User: The target is 14-3-3 protein beta/alpha-1-like from Ruditapes philippinarum: MVVFILANNLIANASDIESKVLFLTMSGESNRHIAEIEDENKMETIELARVSYANAFDIARTALSGLNLIRLELALSYSMFYHDIMNDIDRAIEIASSELYCAIAEELDGTEYVTNDAFFQLMRVLKDKIDLWTEENDVDSR

The starting antibody Fv, numbered sequentially along each chain, is: VH: EVQLVQSGPELKKPGASVKVSCKASGYTLTNQIINWVRQAPGQGLEWMGWIAAAIDGKTYADDFKGRFVFSLDTSVSTAYLQISSLKAEDTAVYYCERRNRDDNWGQGTLVTVSS VL: DIQVTQSPSSLSASVGDRVTITCITSTDVKHRLNWYQQKPGKVPKLLISGATILQPGVPSRFSGSGSGTDFTLTISSLQPEDVATYYCLQIYGLILTFGQGTKVEIK

Predicted complex (target, then binder):
Amino acid sequence: MVVFILANNLIANASDIESKVLFLTMSGESNRHIAEIEDENKMETIELARVSYANAFDIARTALSGLNLIRLELALSYSMFYHDIMNDIDRAIEIASSELYCAIAEELDGTEYVTNDAFFQLMRVLKDKIDLWTEENDVDSR
Amino acid sequence: EVQLVQSGPELKKPGASVKVSCKASGYTLTNQIINWVRQAPGQGLEWMGWIAAAIDGKTYADDFKGRFVFSLDTSVSTAYLQISSLKAEDTAVYYCERRNRDDNWGQGTLVTVSS
Amino acid sequence: DIQVTQSPSSLSASVGDRVTITCITSTDVKHRLNWYQQKPGKVPKLLISGATILQPGVPSRFSGSGSGTDFTLTISSLQPEDVATYYCLQIYGLILTFGQGTKVEIK
Repeated sequence: MVVFILANNLIANASDIESKVLFLTMSGESNRHIAEIEDENKMETIELARVSYANAFDIARTALSGLNLIRLELALSYSMFYHDIMNDIDRAIEIASSELYCAIAEELDGTEYVTNDAFFQLMRVLKDKIDLWTEENDVDSR
Repeated sequence: EVQLVQSGPELKKPGASVKVSCKASGYTLTNQIINWVRQAPGQGLEWMGWIAAAIDGKTYADDFKGRFVFSLDTSVSTAYLQISSLKAEDTAVYYCERRNRDDNWGQGTLVTVSS
Repeated sequence: DIQVTQSPSSLSASVGDRVTITCITSTDVKHRLNWYQQKPGKVPKLLISGATILQPGVPSRFSGSGSGTDFTLTISSLQPEDVATYYCLQIYGLILTFGQGTKVEIK
């Protein structure tokens, strides 16, 4: 519940789009971690995580470039939430793939470019997750 | 300051293979996307596809799926285009290109396929 | 794949004339279209990115306009050094497509 109170107060006072997305991502992550160890309010805590992630994702896709590091960090955290907590491999792959290939398309555009090595390392992490989850999905569907 | 330097012209017989190199000078290819573009004599530009080291990924335009293979060797900052089972219609200038703010093209490599 | 239709295929104009080249895409590509110039015997050079953004060192007589499916490159006053073939390139998504080119000559 502390994370919920912090999320509401920080969102209300956010001064820019990046801060809002970052905070909502952190709220999703915190609620996900609480849900992993909590028994009695687990489903409610999972729903809080889902709502926080969904709101972050809507804002990020609307207002941030596909080359924005905070947006790509959200893509990883949100896709992992669907894989690890929601047990929805198809949705996890969809989120990660959509965001990774949006980033590649904007890099190919050339109007904005990235010099931060962390961004490219994160792209590799997303690619590796997509490949792993695709292989998992194929085995399961046989 | 930053250059893409391609290997020299190639004269090949039908059925042979060729490997065109594209060496980056002044930077590494680890965080770059390299495009390949073909131009047959007297014809327009054709985008062939791209390769990206960062994600170990590549994409080919439909007409270039099969005999055309992109690769990278980041240890020597070099991209490669390999064409197998060469045909007369493969005669063209092949460009490598890094599209970013600076828009950087290699000088082109003429591949001629003739009996 | 997104189709790109560039027109005209060639044109001949006098020094000082306004020249207009068009590209039409089969689907909405937003502003993701570039214009290139290729002078005889030279490598292509980027003139306009994102449909309208003039690249450094490109003369101000060059301009780009349009969005969605209809795009235009304009040379407000054609100069002898503008003799070249001009290409548009759609850059929406992961598969890119060149227009067939427009050869511009002085007559």

Model: All structures and binding effects here are computed, not measured.

User: The first candidate combines heavy-chain Ala53Gln with light-chain Ile91Arg and Leu94Trp. The alanine grazes target Arg124, the isoleucine meets Asp109, and the leucine covers Tyr101, Ile104 and Ala105. What happens?

Model: Predicted binding is greatly reduced, so the starting design remains the template. No reliable pose emerges. All three swaps add bulk, so crowding is plausible.

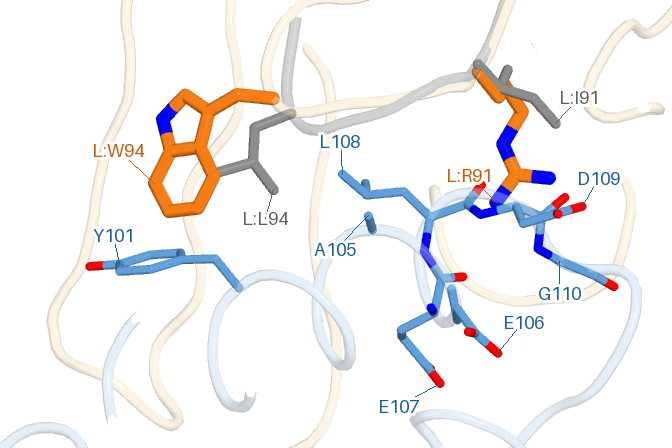
Light-chain Leu94Trp and Ile91Arg are overlaid on the earlier pose near target Tyr101 and Asp109, with old side chains gray, new ones orange and target residues blue. Here and below, any dashes link polar atoms that lie close in one sampled model; the description keeps to bonds found in a majority of the models.

User: What about heavy-chain Ile33Leu and Asp56Gln with light-chain Gly93Asp? The isoleucine rests against target Glu107 and Leu108, the aspartate brushes Arg124 and Lys127, and the glycine skims Ala105 and Leu108.

Model: This ranks far lower. Without a dependable pose, the isoleucine's altered branching cannot be separated from the two charge changes.

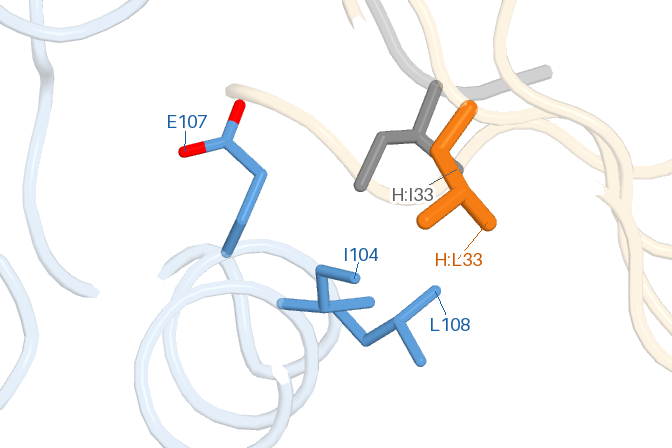
Heavy-chain Ile33Leu appears with target Ile104, Glu107 and Leu108.

User: And heavy-chain Ala54Leu with light-chain Arg32Tyr? The alanine touches target Phe120, while the arginine forms salt bridges with Glu106 and Asp109.

Model: Computed binding goes down sharply, and the pose is uncertain. Tyrosine cannot replace a positive charge beside two acids, which may contribute.

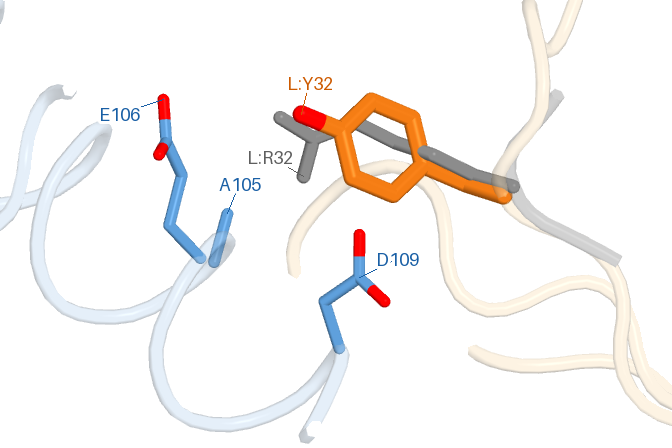
Light-chain Arg32Tyr is overlaid on the earlier pose beside target Glu106 and Asp109.

User: How do heavy-chain Arg99Gln and light-chain Leu94Trp fare? The arginine hydrogen-bonds to target Leu108's backbone, and the leucine contacts Tyr101, Ile104 and Ala105.

Model: They are predicted to be strongly deleterious, with no convincing placement. The tryptophan again looks potentially oversized, though neither candidate isolates it.

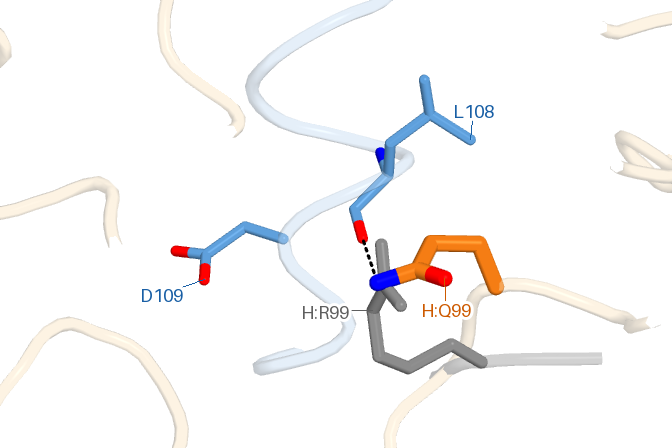
Heavy-chain Arg99Gln is shown with target Leu108 and Asp109.

User: Consider heavy-chain Trp50Ala and Arg99Asn. The tryptophan lies against target Ile104 and Leu108, and the arginine bonds to Leu108's backbone.

Model: The pair is predicted to destabilize the complex severely. Its contacts are unresolved, but removing a broad ring from two hydrophobic residues is probably costly.

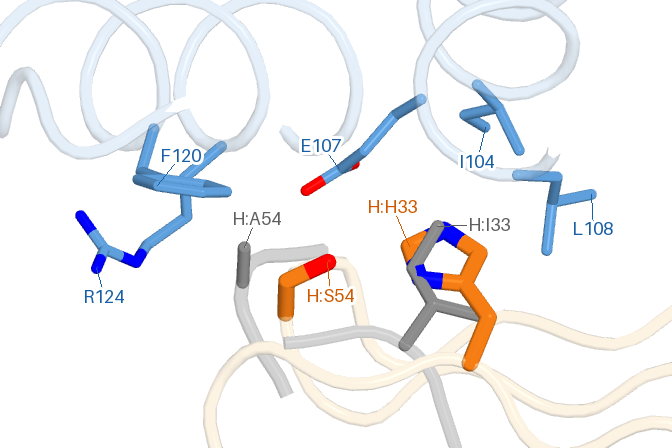
Heavy-chain Ile33His and Ala54Ser appear with target Glu107, Leu108 and Phe120.

User: What about heavy-chain Ile33His and Ala54Ser, a candidate that precedes that pair? The isoleucine meets target Glu107 and Leu108, and the alanine meets Phe120.

Model: It ranks far lower, without a trustworthy pose. Polar groups may suit these nonpolar contacts poorly.

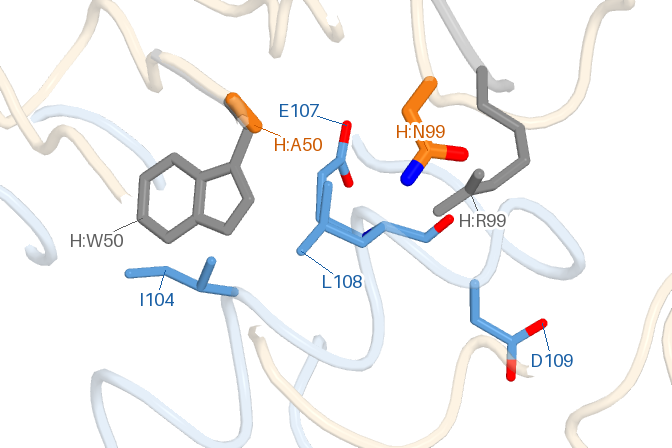
Heavy-chain Trp50Ala and Arg99Asn are overlaid on the earlier pose near target Ile104 and Leu108.

User: Next come heavy-chain Ile55Asp and Arg101Tyr. The isoleucine nestles among target Ile104, Met123 and Lys127, and the arginine leans on Tyr113.

Model: Predicted binding is much reduced, and no clear pose forms. Burying aspartate's charge against hydrophobic side chains is a likely penalty.

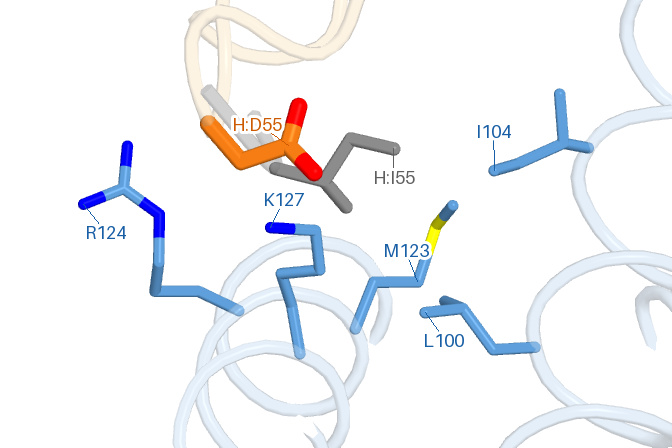
Heavy-chain Ile55Asp is overlaid on the earlier pose among target Ile104, Met123 and Lys127.

User: What of heavy-chain Asn31Tyr and Ala54Leu? Both original residues touch target Phe120, and the asparagine hydrogen-bonds to Asp117.

Model: Computed binding goes down steeply, leaving the placement uncertain. Both candidates containing Ala54Leu fare badly, suggesting limited room beside target Phe120.

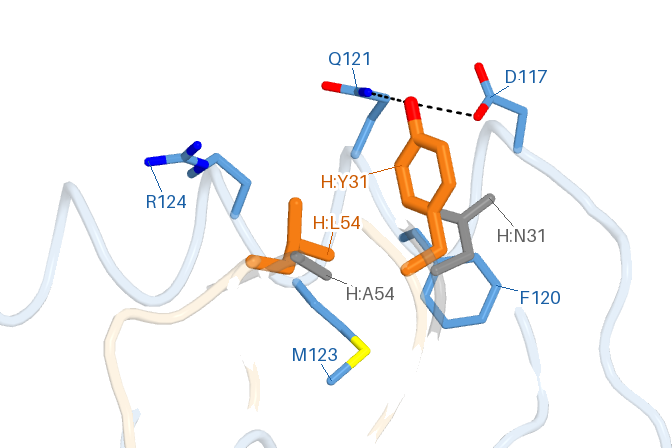
Heavy-chain Asn31Tyr and Ala54Leu appear with target Asp117 and Phe120.

User: And heavy-chain Ala52Tyr with Arg99Lys? The alanine has no consistent contact, while the arginine bonds to target Leu108's backbone.

Model: Predicted binding is greatly improved, and this becomes the template. The tyrosine contacts target Ile104 and Glu107, hydrogen-bonding to the latter, while the lysine rests on Leu108. Heavy-chain Asn31 loses its bond to target Asp117, and light-chain Arg32 its bridge to Asp109. The ring probably fills unused space, though either swap could contribute.

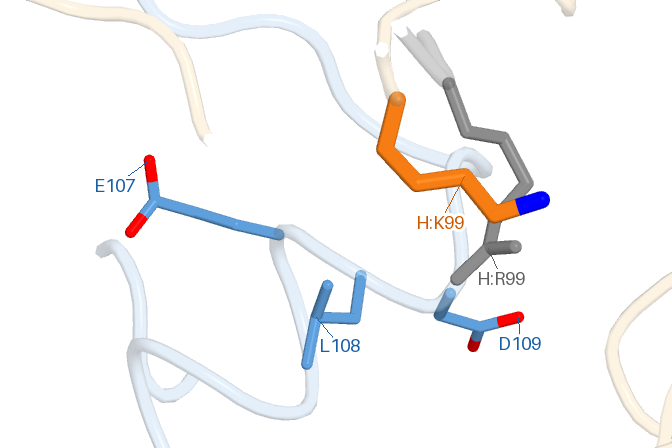
Heavy-chain Arg99Lys is shown with target Glu107, Leu108 and Asp109.

User: On that template, how about heavy-chain Ile33Glu with light-chain Ile53Thr and Ile91Ser? The first isoleucine meets target Glu107 and Leu108, the second grazes Thr111, and the third contacts Leu108 and Asp109.

Model: This is predicted to be strongly deleterious. The pose shifts: the glutamate keeps only target Leu108, the threonine has no stable partner, and the serine just reaches Tyr101. Heavy-chain contacts with target Phe120 and Tyr113 also disappear. Lost hydrophobic surface and an acid near target Glu107 could both matter.

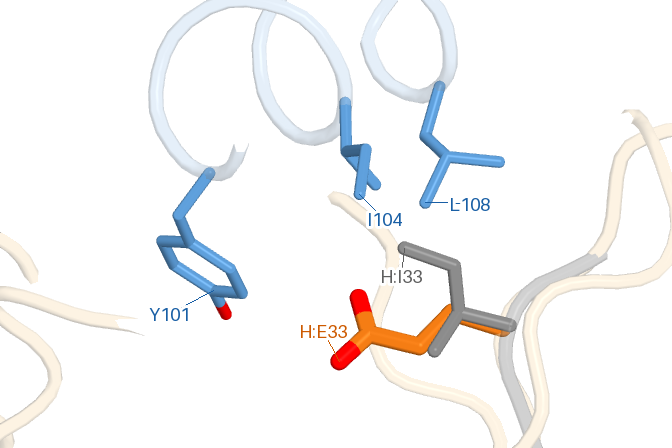
Heavy-chain Ile33Glu appears near target Tyr101, Ile104 and Leu108, with the old binder overlaid on the new pose.

User: Take heavy-chain Tyr52Phe and Arg101Gly with light-chain Ser49Gln. The tyrosine engages target Ile104 and Glu107, the arginine meets Tyr113, and the framework serine brushes Asp109 and Thr111.

Model: Predicted binding is essentially unchanged, so the template stays. The phenylalanine contacts target Ile104, Phe120 and Met123, while the glycine scarcely reaches Tyr113. The glutamine touches target Thr111 and hydrogen-bonds to the backbones of Asp109 and Gly110. The ring may matter more than its hydroxyl, although gains could be masking losses.

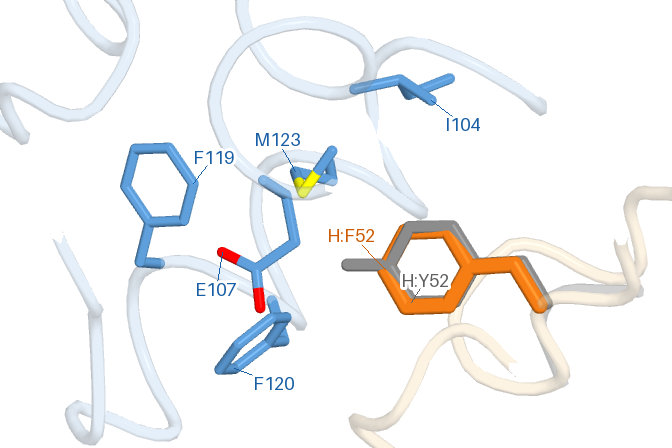
Heavy-chain Tyr52Phe is shown among target Ile104, Glu107, Phe120 and Met123.

User: What about heavy-chain Ile33Tyr and Ile55Gln? The first isoleucine touches target Glu107 and Leu108, the second Met123 and Lys127.

Model: The candidate ranks far lower and lacks a reliable pose. Extra bulk at the first site or polarity at the second might disrupt the fit.

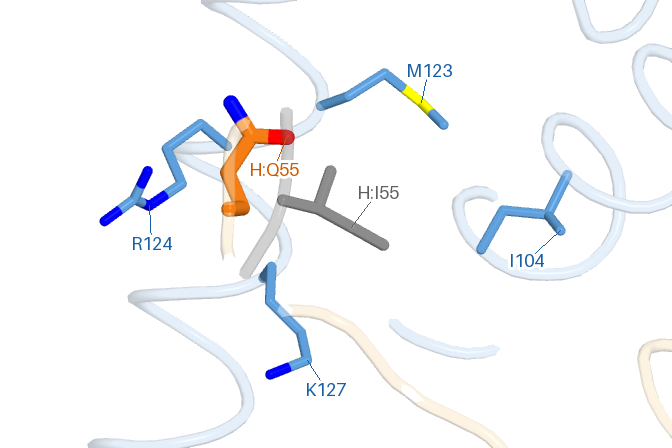
Heavy-chain Ile55Gln is overlaid on the earlier pose near target Met123 and Lys127.

User: And heavy-chain Asn31Tyr with light-chain Ile53Gln? The asparagine rests on target Phe120, and the isoleucine skims Thr111.

Model: These are predicted to be neutral and are not kept. The tyrosine contacts target Phe120 and hydrogen-bonds to Asp117, while the glutamine still skims Thr111. The added bond brings no evident benefit, but tolerance of this tyrosine casts more suspicion on heavy-chain Ala54Leu earlier.

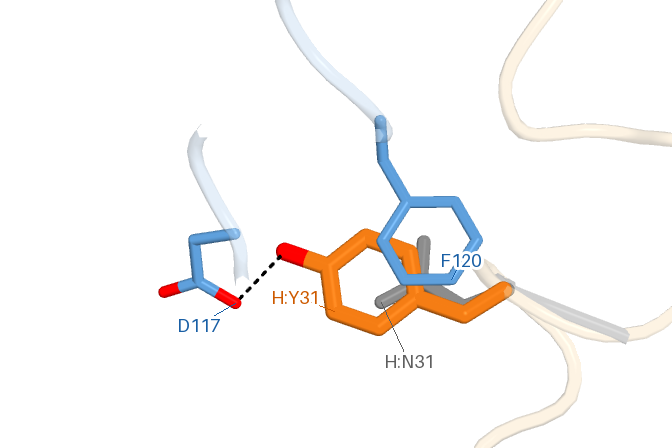
Heavy-chain Asn31Tyr appears beside target Asp117 and Phe120.

User: How do heavy-chain Ile33Met, Tyr52Glu and Arg101Lys fare? The isoleucine contacts target Glu107 and Leu108, the tyrosine Ile104 and Glu107, and the arginine Tyr113.

Model: Computed binding goes down. Methionine and lysine preserve their predecessors' contacts, but the glutamate puts a negative charge near target Glu107. Repulsion and loss of the ring probably outweigh contacts gained elsewhere.

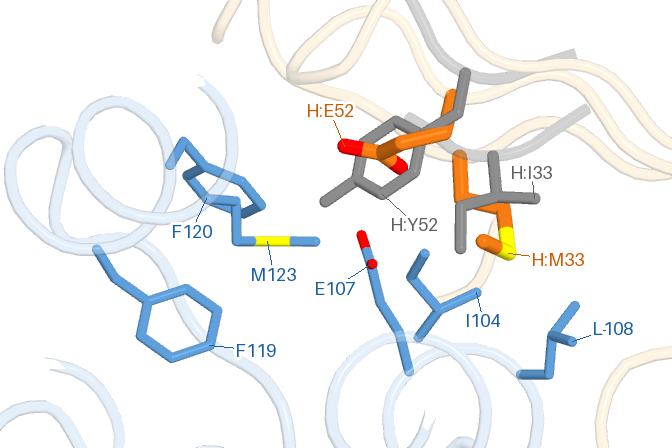
Heavy-chain Tyr52Glu and Ile33Met appear with target Ile104, Glu107 and Leu108.

User: Consider heavy-chain Asn31Trp and Ile55Thr with light-chain Ser49Thr. The asparagine meets target Phe120, the isoleucine touches Met123 and Lys127, and the serine grazes Asp109 and Thr111.

Model: They are predicted to destabilize the complex greatly. The tryptophan only brushes target Phe120, heavy-chain Thr55 retains both partners, and light-chain Thr49 grazes target Thr111. Poorer hydrophobic packing may contribute, but the contacts do not explain so large a drop.

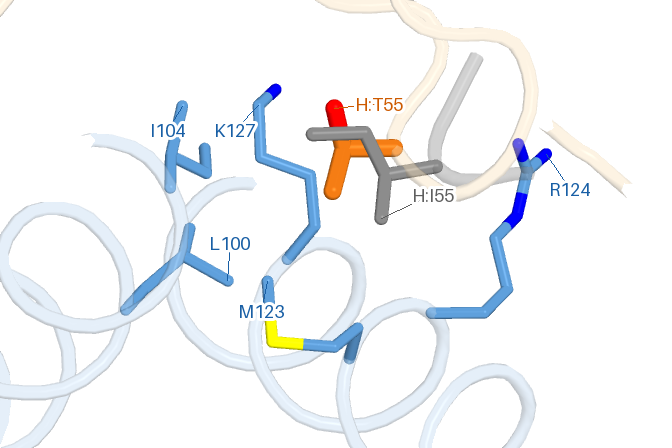
Heavy-chain Ile55Thr is shown with target Met123 and Lys127.

User: What of heavy-chain Ile33Leu and Tyr52Val with light-chain Ile53Val? The first isoleucine meets target Glu107 and Leu108, the tyrosine engages Ile104 and Glu107, and the other isoleucine brushes Thr111.

Model: Predicted binding is sharply reduced, with no dependable placement. Valine lacks the ring's reach, and Ile33Leu again accompanies a loss, so either could be responsible.

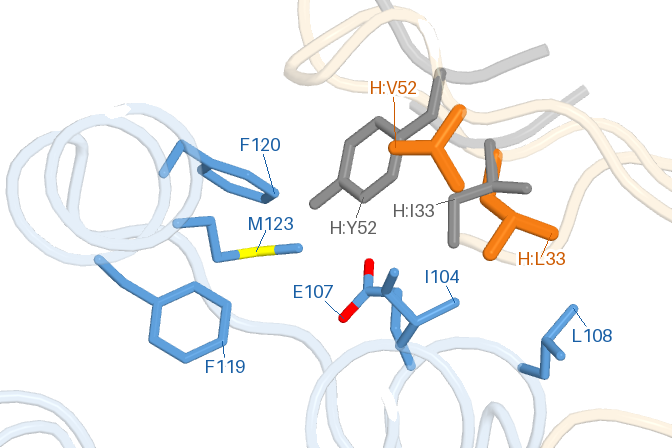
Heavy-chain Ile33Leu and Tyr52Val appear near target Ile104, Glu107 and Leu108.

User: And heavy-chain Ile55Val and Gly57Glu with light-chain Leu94Val? The isoleucine touches target Met123 and Lys127, the glycine has no regular partner, and the leucine meets Tyr101 and Ile104.

Model: This ranks higher and becomes the template. Heavy-chain Val55 adds target Leu100, while light-chain Val94 adds target Ala105 and Leu108. Heavy-chain Glu57 hydrogen-bonds to target Tyr101 and lies against Lys127. Heavy-chain Asp56 gains a backbone hydrogen bond to that lysine, though it approaches the similarly charged target Asp131. Smaller hydrophobic side chains may allow closer seating, but no swap is isolated.

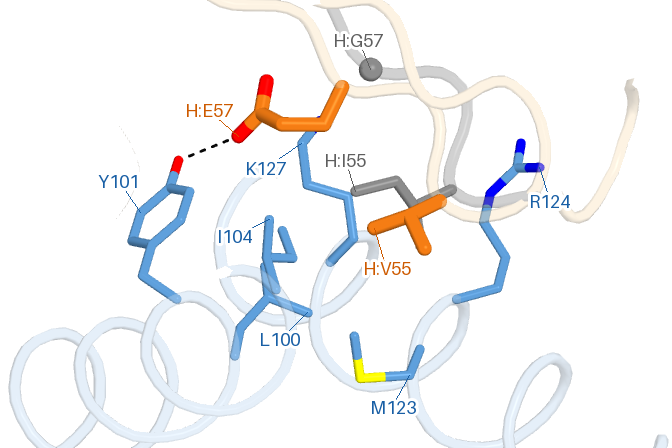
Heavy-chain Ile55Val and Gly57Glu appear with target Leu100, Tyr101, Met123 and Lys127.

User: Which design is best overall, and what does this target want?

Model: The latest template ranks far higher than the start and has a confidently modelled interface. It carries heavy-chain Ala52Tyr, Ile55Val, Gly57Glu and Arg99Lys with light-chain Leu94Val: VH: EVQLVQSGPELKKPGASVKVSCKASGYTLTNQIINWVRQAPGQGLEWMGWIYAAVDEKTYADDFKGRFVFSLDTSVSTAYLQISSLKAEDTAVYYCERKNRDDNWGQGTLVTVSS VL: DIQVTQSPSSLSASVGDRVTITCITSTDVKHRLNWYQQKPGKVPKLLISGATILQPGVPSRFSGSGSGTDFTLTISSLQPEDVATYYCLQIYGVILTFGQGTKVEIK

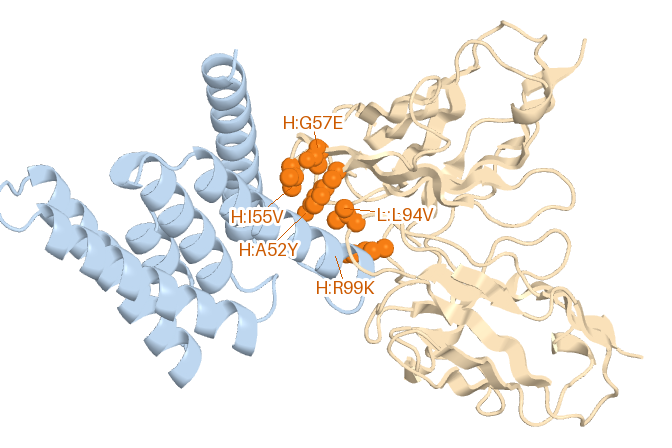
The whole complex shows the target in pale blue, the binder in pale orange and the changed side chains as orange spheres.

The predictions favor hydrophobic coverage of target Ile104, Leu108, Phe120 and Met123. On the heavy chain, that means Ile33, Trp50, an aromatic ring at 52 and a compact nonpolar residue at 55, supported by light-chain Ile91 and Val94. Around that patch, they favor heavy-chain Glu57 by target Tyr101, light-chain Arg32 by target Glu106, and a basic residue at heavy-chain 99.

They disfavor acids near target Glu107, polar residues at heavy-chain 55, and added bulk at heavy-chain 54 or light-chain 94. Because the swaps come in groups, each of these preferences remains an inference.